Side-chain swaps in a minibinder for an ArsR family regulator

The target is an ArsR family transcriptional regulator from Carboxydothermus, possibly a single domain of it.

Target sequence: MEKLVNILKALADAHRLRLFLELTKREMGVCEAISLLGLSQPAVSHHLKVLKQAGLIKNEKQGKIIFYYATPEAVQLLEKELGGFLGKIRKLLETPVKPSPLREQPDLCEFLGFKKEVCEEGEEL

Starting binder: GYYVFFADNQDAADDLIARVRDKDPNATITTTPTDDGGVMVQITSDADLMELDDLDGVDLLYVED

Computed backbone of the complex, before any changes:
């Protein structure tokens, strides 16, 4: 669950999503990512760091130039975490959600901590 | 040159900064905390800082001459 959350956080930004998708097609240096996104160098370096920490991209240094790229390992990670997540929730396609025991709780409104006046006079919260 | 490092935590950032100061006492250093408890470290220095990427908990993200 923690790895899934980190992946979702890393991709929950339009710039990072666009950046990651391009990095699956070609490697880029920071100057190329700046040109792609139209953002400042610190903002771009931050986006690259977030993707790298989530395991979605790697870098390689050649002299003073640093190249960033997505890898097959990133696809495997996404299939494991997102595919696993999707597999877990597919049960809704086959089986209705389990009803809450609370549907049979006497005095449900008061049980949840609302004042008796609120519960008896017909306004729902 | 200009260097952008990421440090995993403040201890790693402090070690990085100390190493930078050993190489260039007059380096310009700016730190920015990140949401994950790490630190972005931007450095302007005439010293060659490339080998500092080898420090534990430090990652060199960008270099510009």
């Amino acid at each position: 669950m923690e790895k899934l959350v980190n992946i979702l956080k890393a991709l929950a930004d339009a710039h990072r999503l666009r950046l990651f998708l391009e990095l699956t097609k070609r490697e880029m240096g920071v100057c190329e990512a700046i040109s792609l996104l139209g953002l400042s160098q610190p903002a771009v370096s931050h986006h690259l760091k977030v993707l790298k920490q989530a395991g979605l991209i790697k870098n390689e240094k050649q002299g003073k130039i640093i190249f960033y790229y997505a890898t097959p390992e990133a696809v495997q990670l996404l299939e494991k975490e997102l595919g696993g997540f999707l597999g877990k929730i597919r049960k809704l396609l086959e089986t209705p959600v389990k009803p809450s025991p609370l549907r049979e709780q006497p005095d449900l409104c008061e049980f949840l901590g609302f004042k008796k006046e609120v519960c008896e006079e017909g306004e729902e919260l | 040159g200009y260097y952008v490092f990421f440090a995993d935590n403040q201890d790693a950032a402090d070690d990085l900064i100390a190493r930078v100061r050993d190489k260039d006492p007059n380096a310009t250093i700016t730190t920015t905390p990140t949401d994950d408890g790490g630190v972005m470290v931007q450095i302007t220095s005439d010293a060659d800082l490339m080998e500092l990427d080898d420090l534990d908990g430090v990652d060199l993200l960008y270099v510009e001459d």

All structures and binding outcomes here are predictions, with no laboratory measurement behind them.

Round 1. What does p.Phe6Tyr do in the binder's first strand?

Result: Predicted binding is unchanged, and the starting design remains the incumbent. Both rings lie against target Lys49 and Gln53. The hydroxyl adds a hydrogen bond to Gln53, while binder Asp53 stops packing against target Lys61.

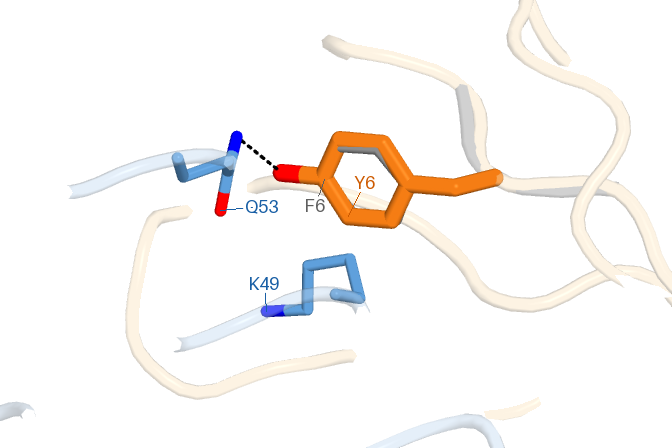
The p.Phe6Tyr swap beside target Lys49 and Gln53, with the old side chain gray, the new one orange and target residues blue. In every panel, a dashed line is a polar contact in that particular model; the text goes by what most predictions agree on, which may be fewer bonds.

Round 2. How does p.Val4Leu fare on the same strand?

Result: It ranks level with the incumbent and is dropped. Valine only grazes target Gln41 and Ser45. Leucine also brushes target Pro42, but forms no firm contact.

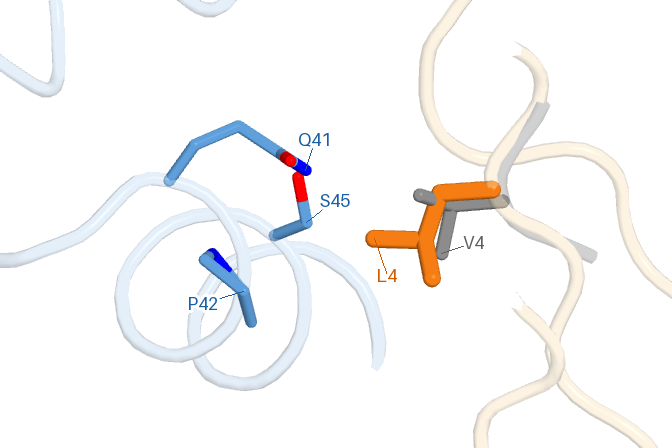
Close-up of p.Val4Leu with target Gln41, Pro42 and Ser45.

Round 3. What follows from p.Thr34Tyr in the second strand?

Result: The swap is predicted to stabilize the complex and joins the incumbent. Threonine hardly reaches target Lys49, whereas tyrosine rests against target His46, plausibly because its broad ring suits the histidine's. Binder Met40 gains packing on target Pro42, and binder Asp59 replaces Asp36 in a salt bridge to target Lys49. Binder Phe6 leaves target Gln53.

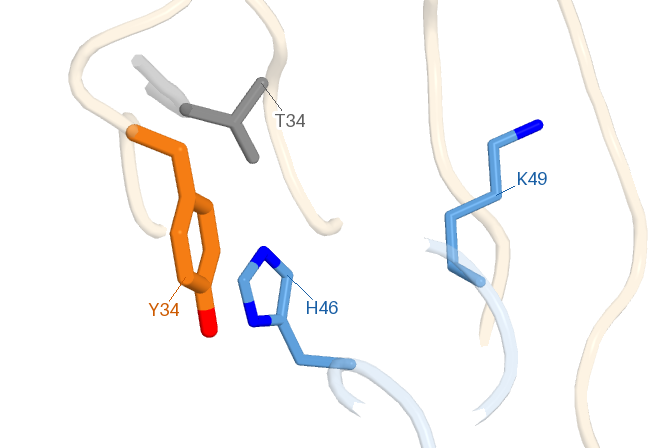
Position 34 with p.Thr34Tyr, alongside target His46 and Lys49.

Round 4. What does p.Leu60Ala do in the fourth strand?

Result: The modelled interaction gets weaker, so leucine stays. It packs against target Lys61 and Ile66, where alanine makes only a backbone hydrogen bond to Lys61. Binder Tyr34 and Asp36 gain contacts, but binder Met40 loses target Pro42, Ser45 and His46. The lost nonpolar packing probably outweighs the gains.

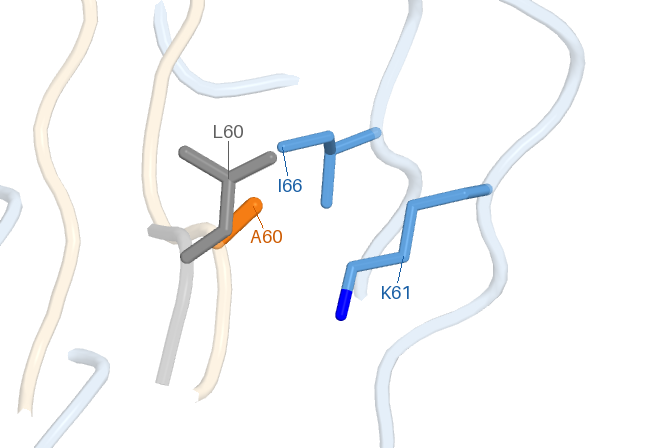
The p.Leu60Ala swap with target Lys61 and Ile66.

Round 5. How does the neighbouring p.Asp59Glu compare?

Result: It ranks lower and is set aside. Glutamate keeps the salt bridges to target Lys49 and Lys52, packs on Lys52 and hydrogen-bonds to target Asn59. However, binder Leu60 comes away from target Lys61, which may cost more than the longer acid brings.

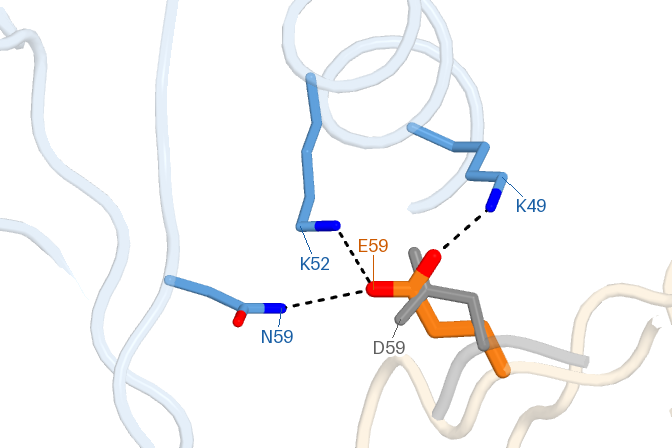
Close-up of p.Asp59Glu with target Lys49, Lys52 and Asn59.

Round 6. What happens with p.Leu60Ser?

Result: Predicted binding is sharply reduced, and the incumbent stands. The variant cannot be placed reliably on the target. Small, polar serine presumably cannot replace leucine against target Ile66 and the hydrocarbon stem of Lys61.

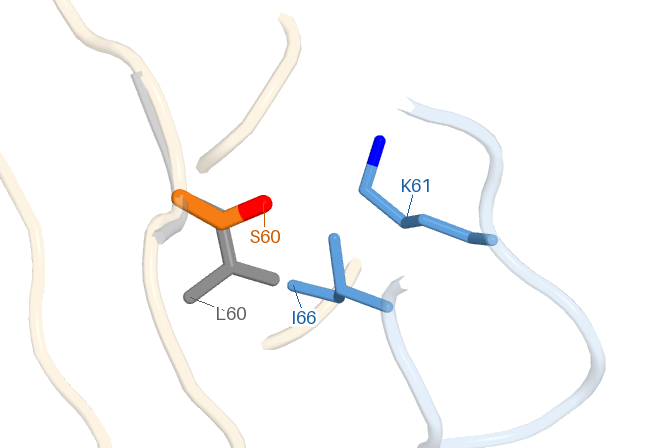
The p.Leu60Ser variant overlaid on the incumbent's pose, with target Lys61 and Ile66.

Round 7. What does p.Phe6Tyr do with binder Tyr34 present?

Result: It comes out ahead in the prediction and is carried forward. Phenylalanine now lies against target Lys49 alone, while tyrosine also reaches target His46. This swap was neutral in round 1, so its value appears to depend on the setting that Tyr34 creates.

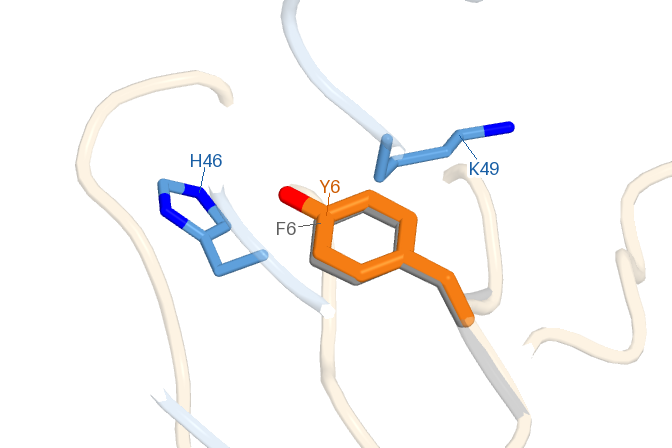
The p.Phe6Tyr swap with target His46 and Lys49.

Round 8. What is the effect of p.Asp15Asn in the first helix?

Result: The ranking holds steady, and the swap is not kept. Neither residue makes lasting contact with the target, so removing this charge seems to matter little.

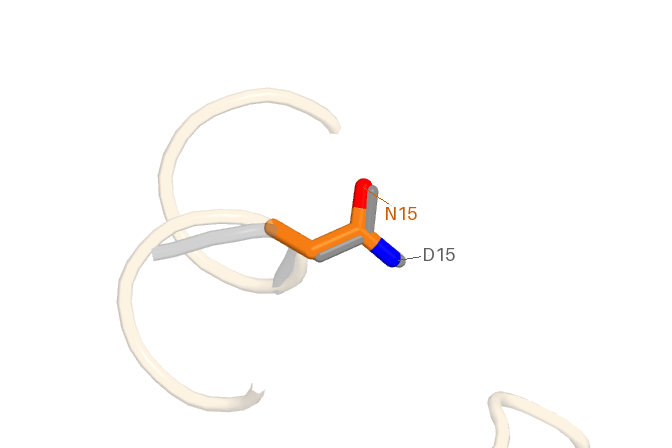
Close-up of p.Asp15Asn, with no target residue near enough to draw.

Round 9. How does p.Leu60Lys fare?

Result: It ranks far lower and is discarded. Leucine's packing on target Lys61 and Ile66 gives way to an uncertain binding position. Lysine has a nonpolar stem, but its charge likely fits poorly beside another lysine and an isoleucine.

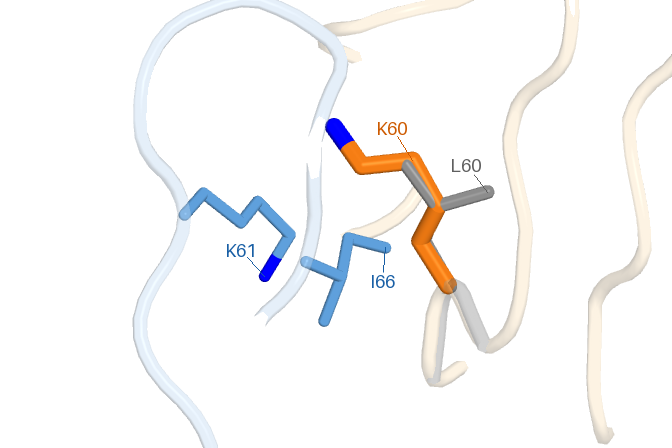
The p.Leu60Lys variant superimposed on the incumbent's pose, with target Lys61 and Ile66.

Round 10. What does p.Asp53Gly do in the second helix?

Result: Predicted binding is about the same, and aspartate stays. Glycine gives up the salt bridge to target Lys61 and makes no steady contact, suggesting that this charge pair contributes little.

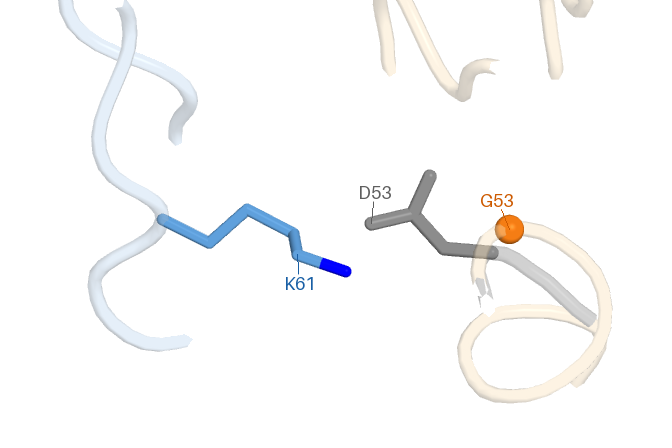
Close-up of p.Asp53Gly with target Lys61.

Round 11. What comes of p.Tyr34Leu?

Result: The modelled interaction gets much weaker, so tyrosine is retained. Leucine still packs against target His46, though binder Met40 loses target Ser45. The contacts alone do not explain so large a drop; tyrosine's flat shape or hydroxyl may matter.

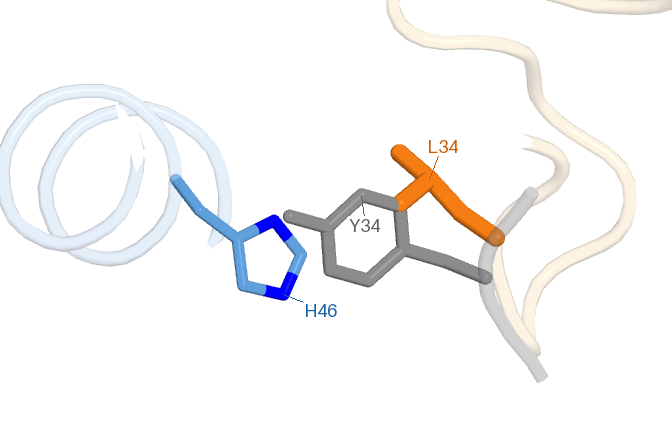
The p.Tyr34Leu swap next to target His46.

Round 12. How does p.Val4Thr/p.Asp15Asn compare?

Result: Predicted binding is improved, and both swaps enter the incumbent. Valine merely skims target Gln41 and Ser45, while threonine, similar in size, uses its hydroxyl for a hydrogen bond to Gln41. Binder Asn15 still has no steady target contact and was neutral alone, so Thr4 is the likelier source of the gain.

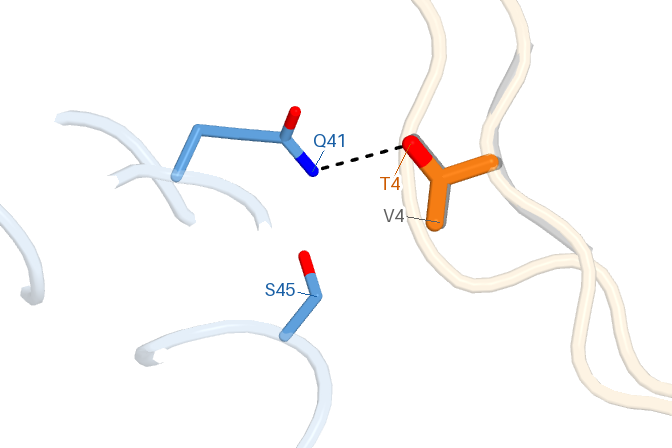
Close-up of p.Val4Thr with target Gln41 and Ser45.

Round 13. What does p.Tyr34Gln do?

Result: It falls far behind in the prediction and is dropped. Tyrosine sits against target His46, but glutamine only brushes His46 and Lys49. Binder Tyr6 also loses His46, and binder Met40 loses target Pro42 and Ser45. As in round 11, Tyr34 seems to support its neighbours' packing.

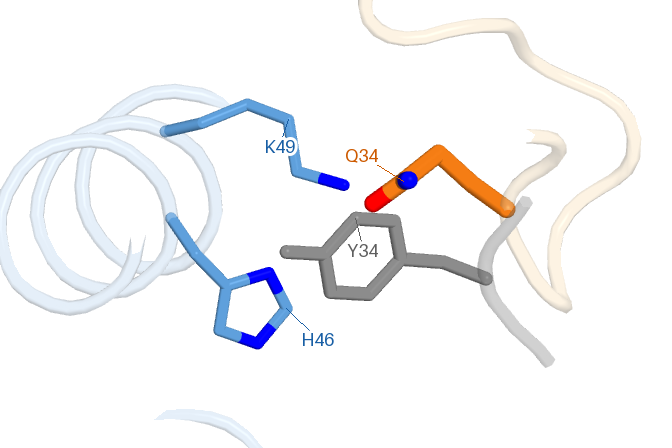
The p.Tyr34Gln swap with target His46 and Lys49.

Round 14. What is the effect of p.Thr4Asn/p.Met40Lys, in the first and third strands?

Result: The pair is predicted to destabilize the complex greatly, and neither swap is kept. In the incumbent, Thr4 hydrogen-bonds to target Gln41 and Met40 covers target Pro42, Ser45 and His46. The variant has no dependable bound arrangement. Burying a charge in methionine's place could be costly, but the two swaps' effects cannot be separated.

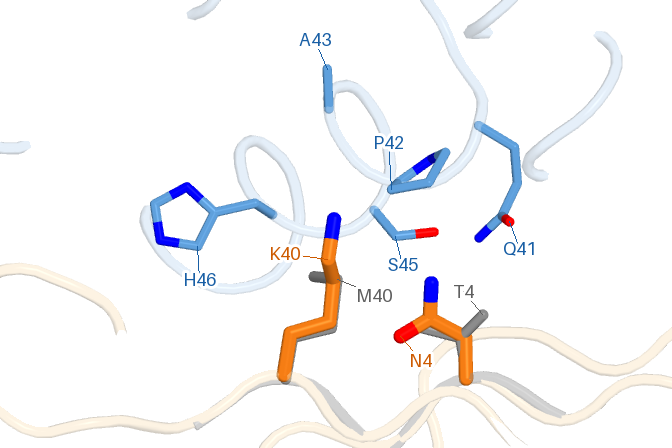
The p.Thr4Asn/p.Met40Lys variant laid over the incumbent's pose, with target Gln41, Pro42, Ala43, Ser45 and His46.

Round 15. What happens with p.Leu60Tyr?

Result: Predicted binding is greatly reduced, so leucine remains. Its fit against target Lys61 and Ile66 is replaced by no trustworthy placement. The ring may be too bulky; with alanine, serine and lysine also behind, this site appears to prefer a medium-sized aliphatic side chain.

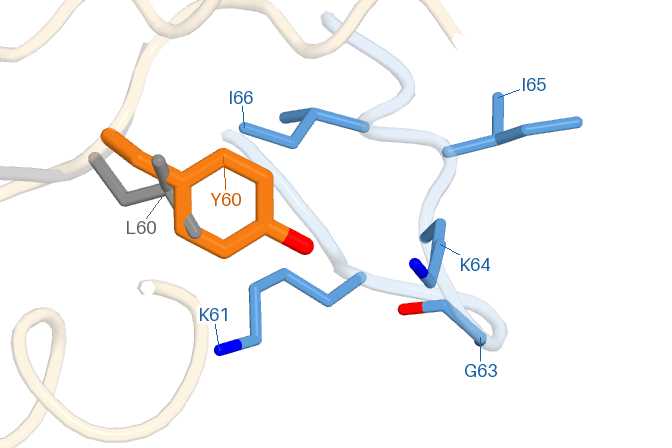
Close-up of p.Leu60Tyr with target Lys61, Gly63, Lys64, Ile65 and Ile66.

Round 16. How does p.Asp36Leu/p.Asp53Glu fare?

Result: It ranks lower, and the incumbent stands. In a binder loop, Asp36 has no steady target contact and leucine just grazes target Val50. Binder Glu53 keeps the salt bridge to target Lys61 and adds packing there, but binder Tyr6 loses target His46. That loss may explain the decline, though neither swap can be singled out.

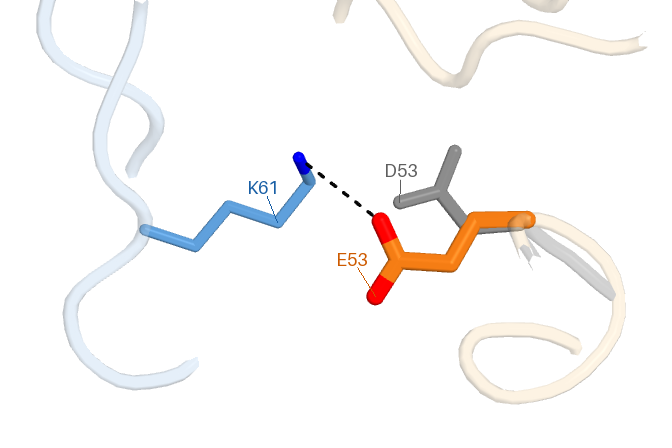
The p.Asp53Glu swap with target Lys61.

The best design overall comes from round 12 and carries p.Val4Thr/p.Phe6Tyr/p.Asp15Asn/p.Thr34Tyr. It ranks far higher than the start, with a confidently predicted interface.

Final binder: GYYTFYADNQDAADNLIARVRDKDPNATITTTPYDDGGVMVQITSDADLMELDDLDGVDLLYVED

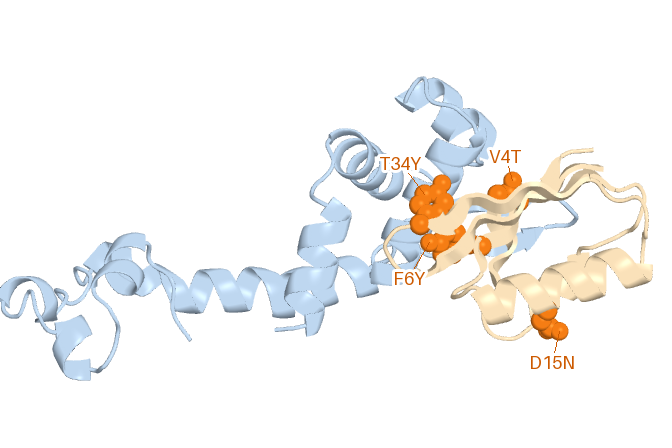
The whole final complex, target pale blue and binder pale orange, with side chains that differ from the start as orange spheres.

The predictions favor tyrosines at binder positions 6 and 34 against target His46, and leucine at 60 against target Lys61 and Ile66. They also favor a small hydrogen-bonding threonine at 4 for target Gln41, and aspartate over glutamate at 59 for target Lys49 and Lys52. Binder Met40 supplies nonpolar cover for target Pro42, Ser45 and His46, though it is never changed alone.

Other binder contacts persist untested: Tyr2 and Tyr62 meet target Gln41, Leu61 makes a backbone hydrogen bond to target Tyr68, and Met50, Val63 and Asp65 surround target Lys64. Binder positions 15 and 53 look more tolerant.

The predictions disfavor small, charged or bulky replacements for binder Leu60, removing the ring at 34, and new contacts gained at the expense of packing around target His46 or Ile66 and Lys61.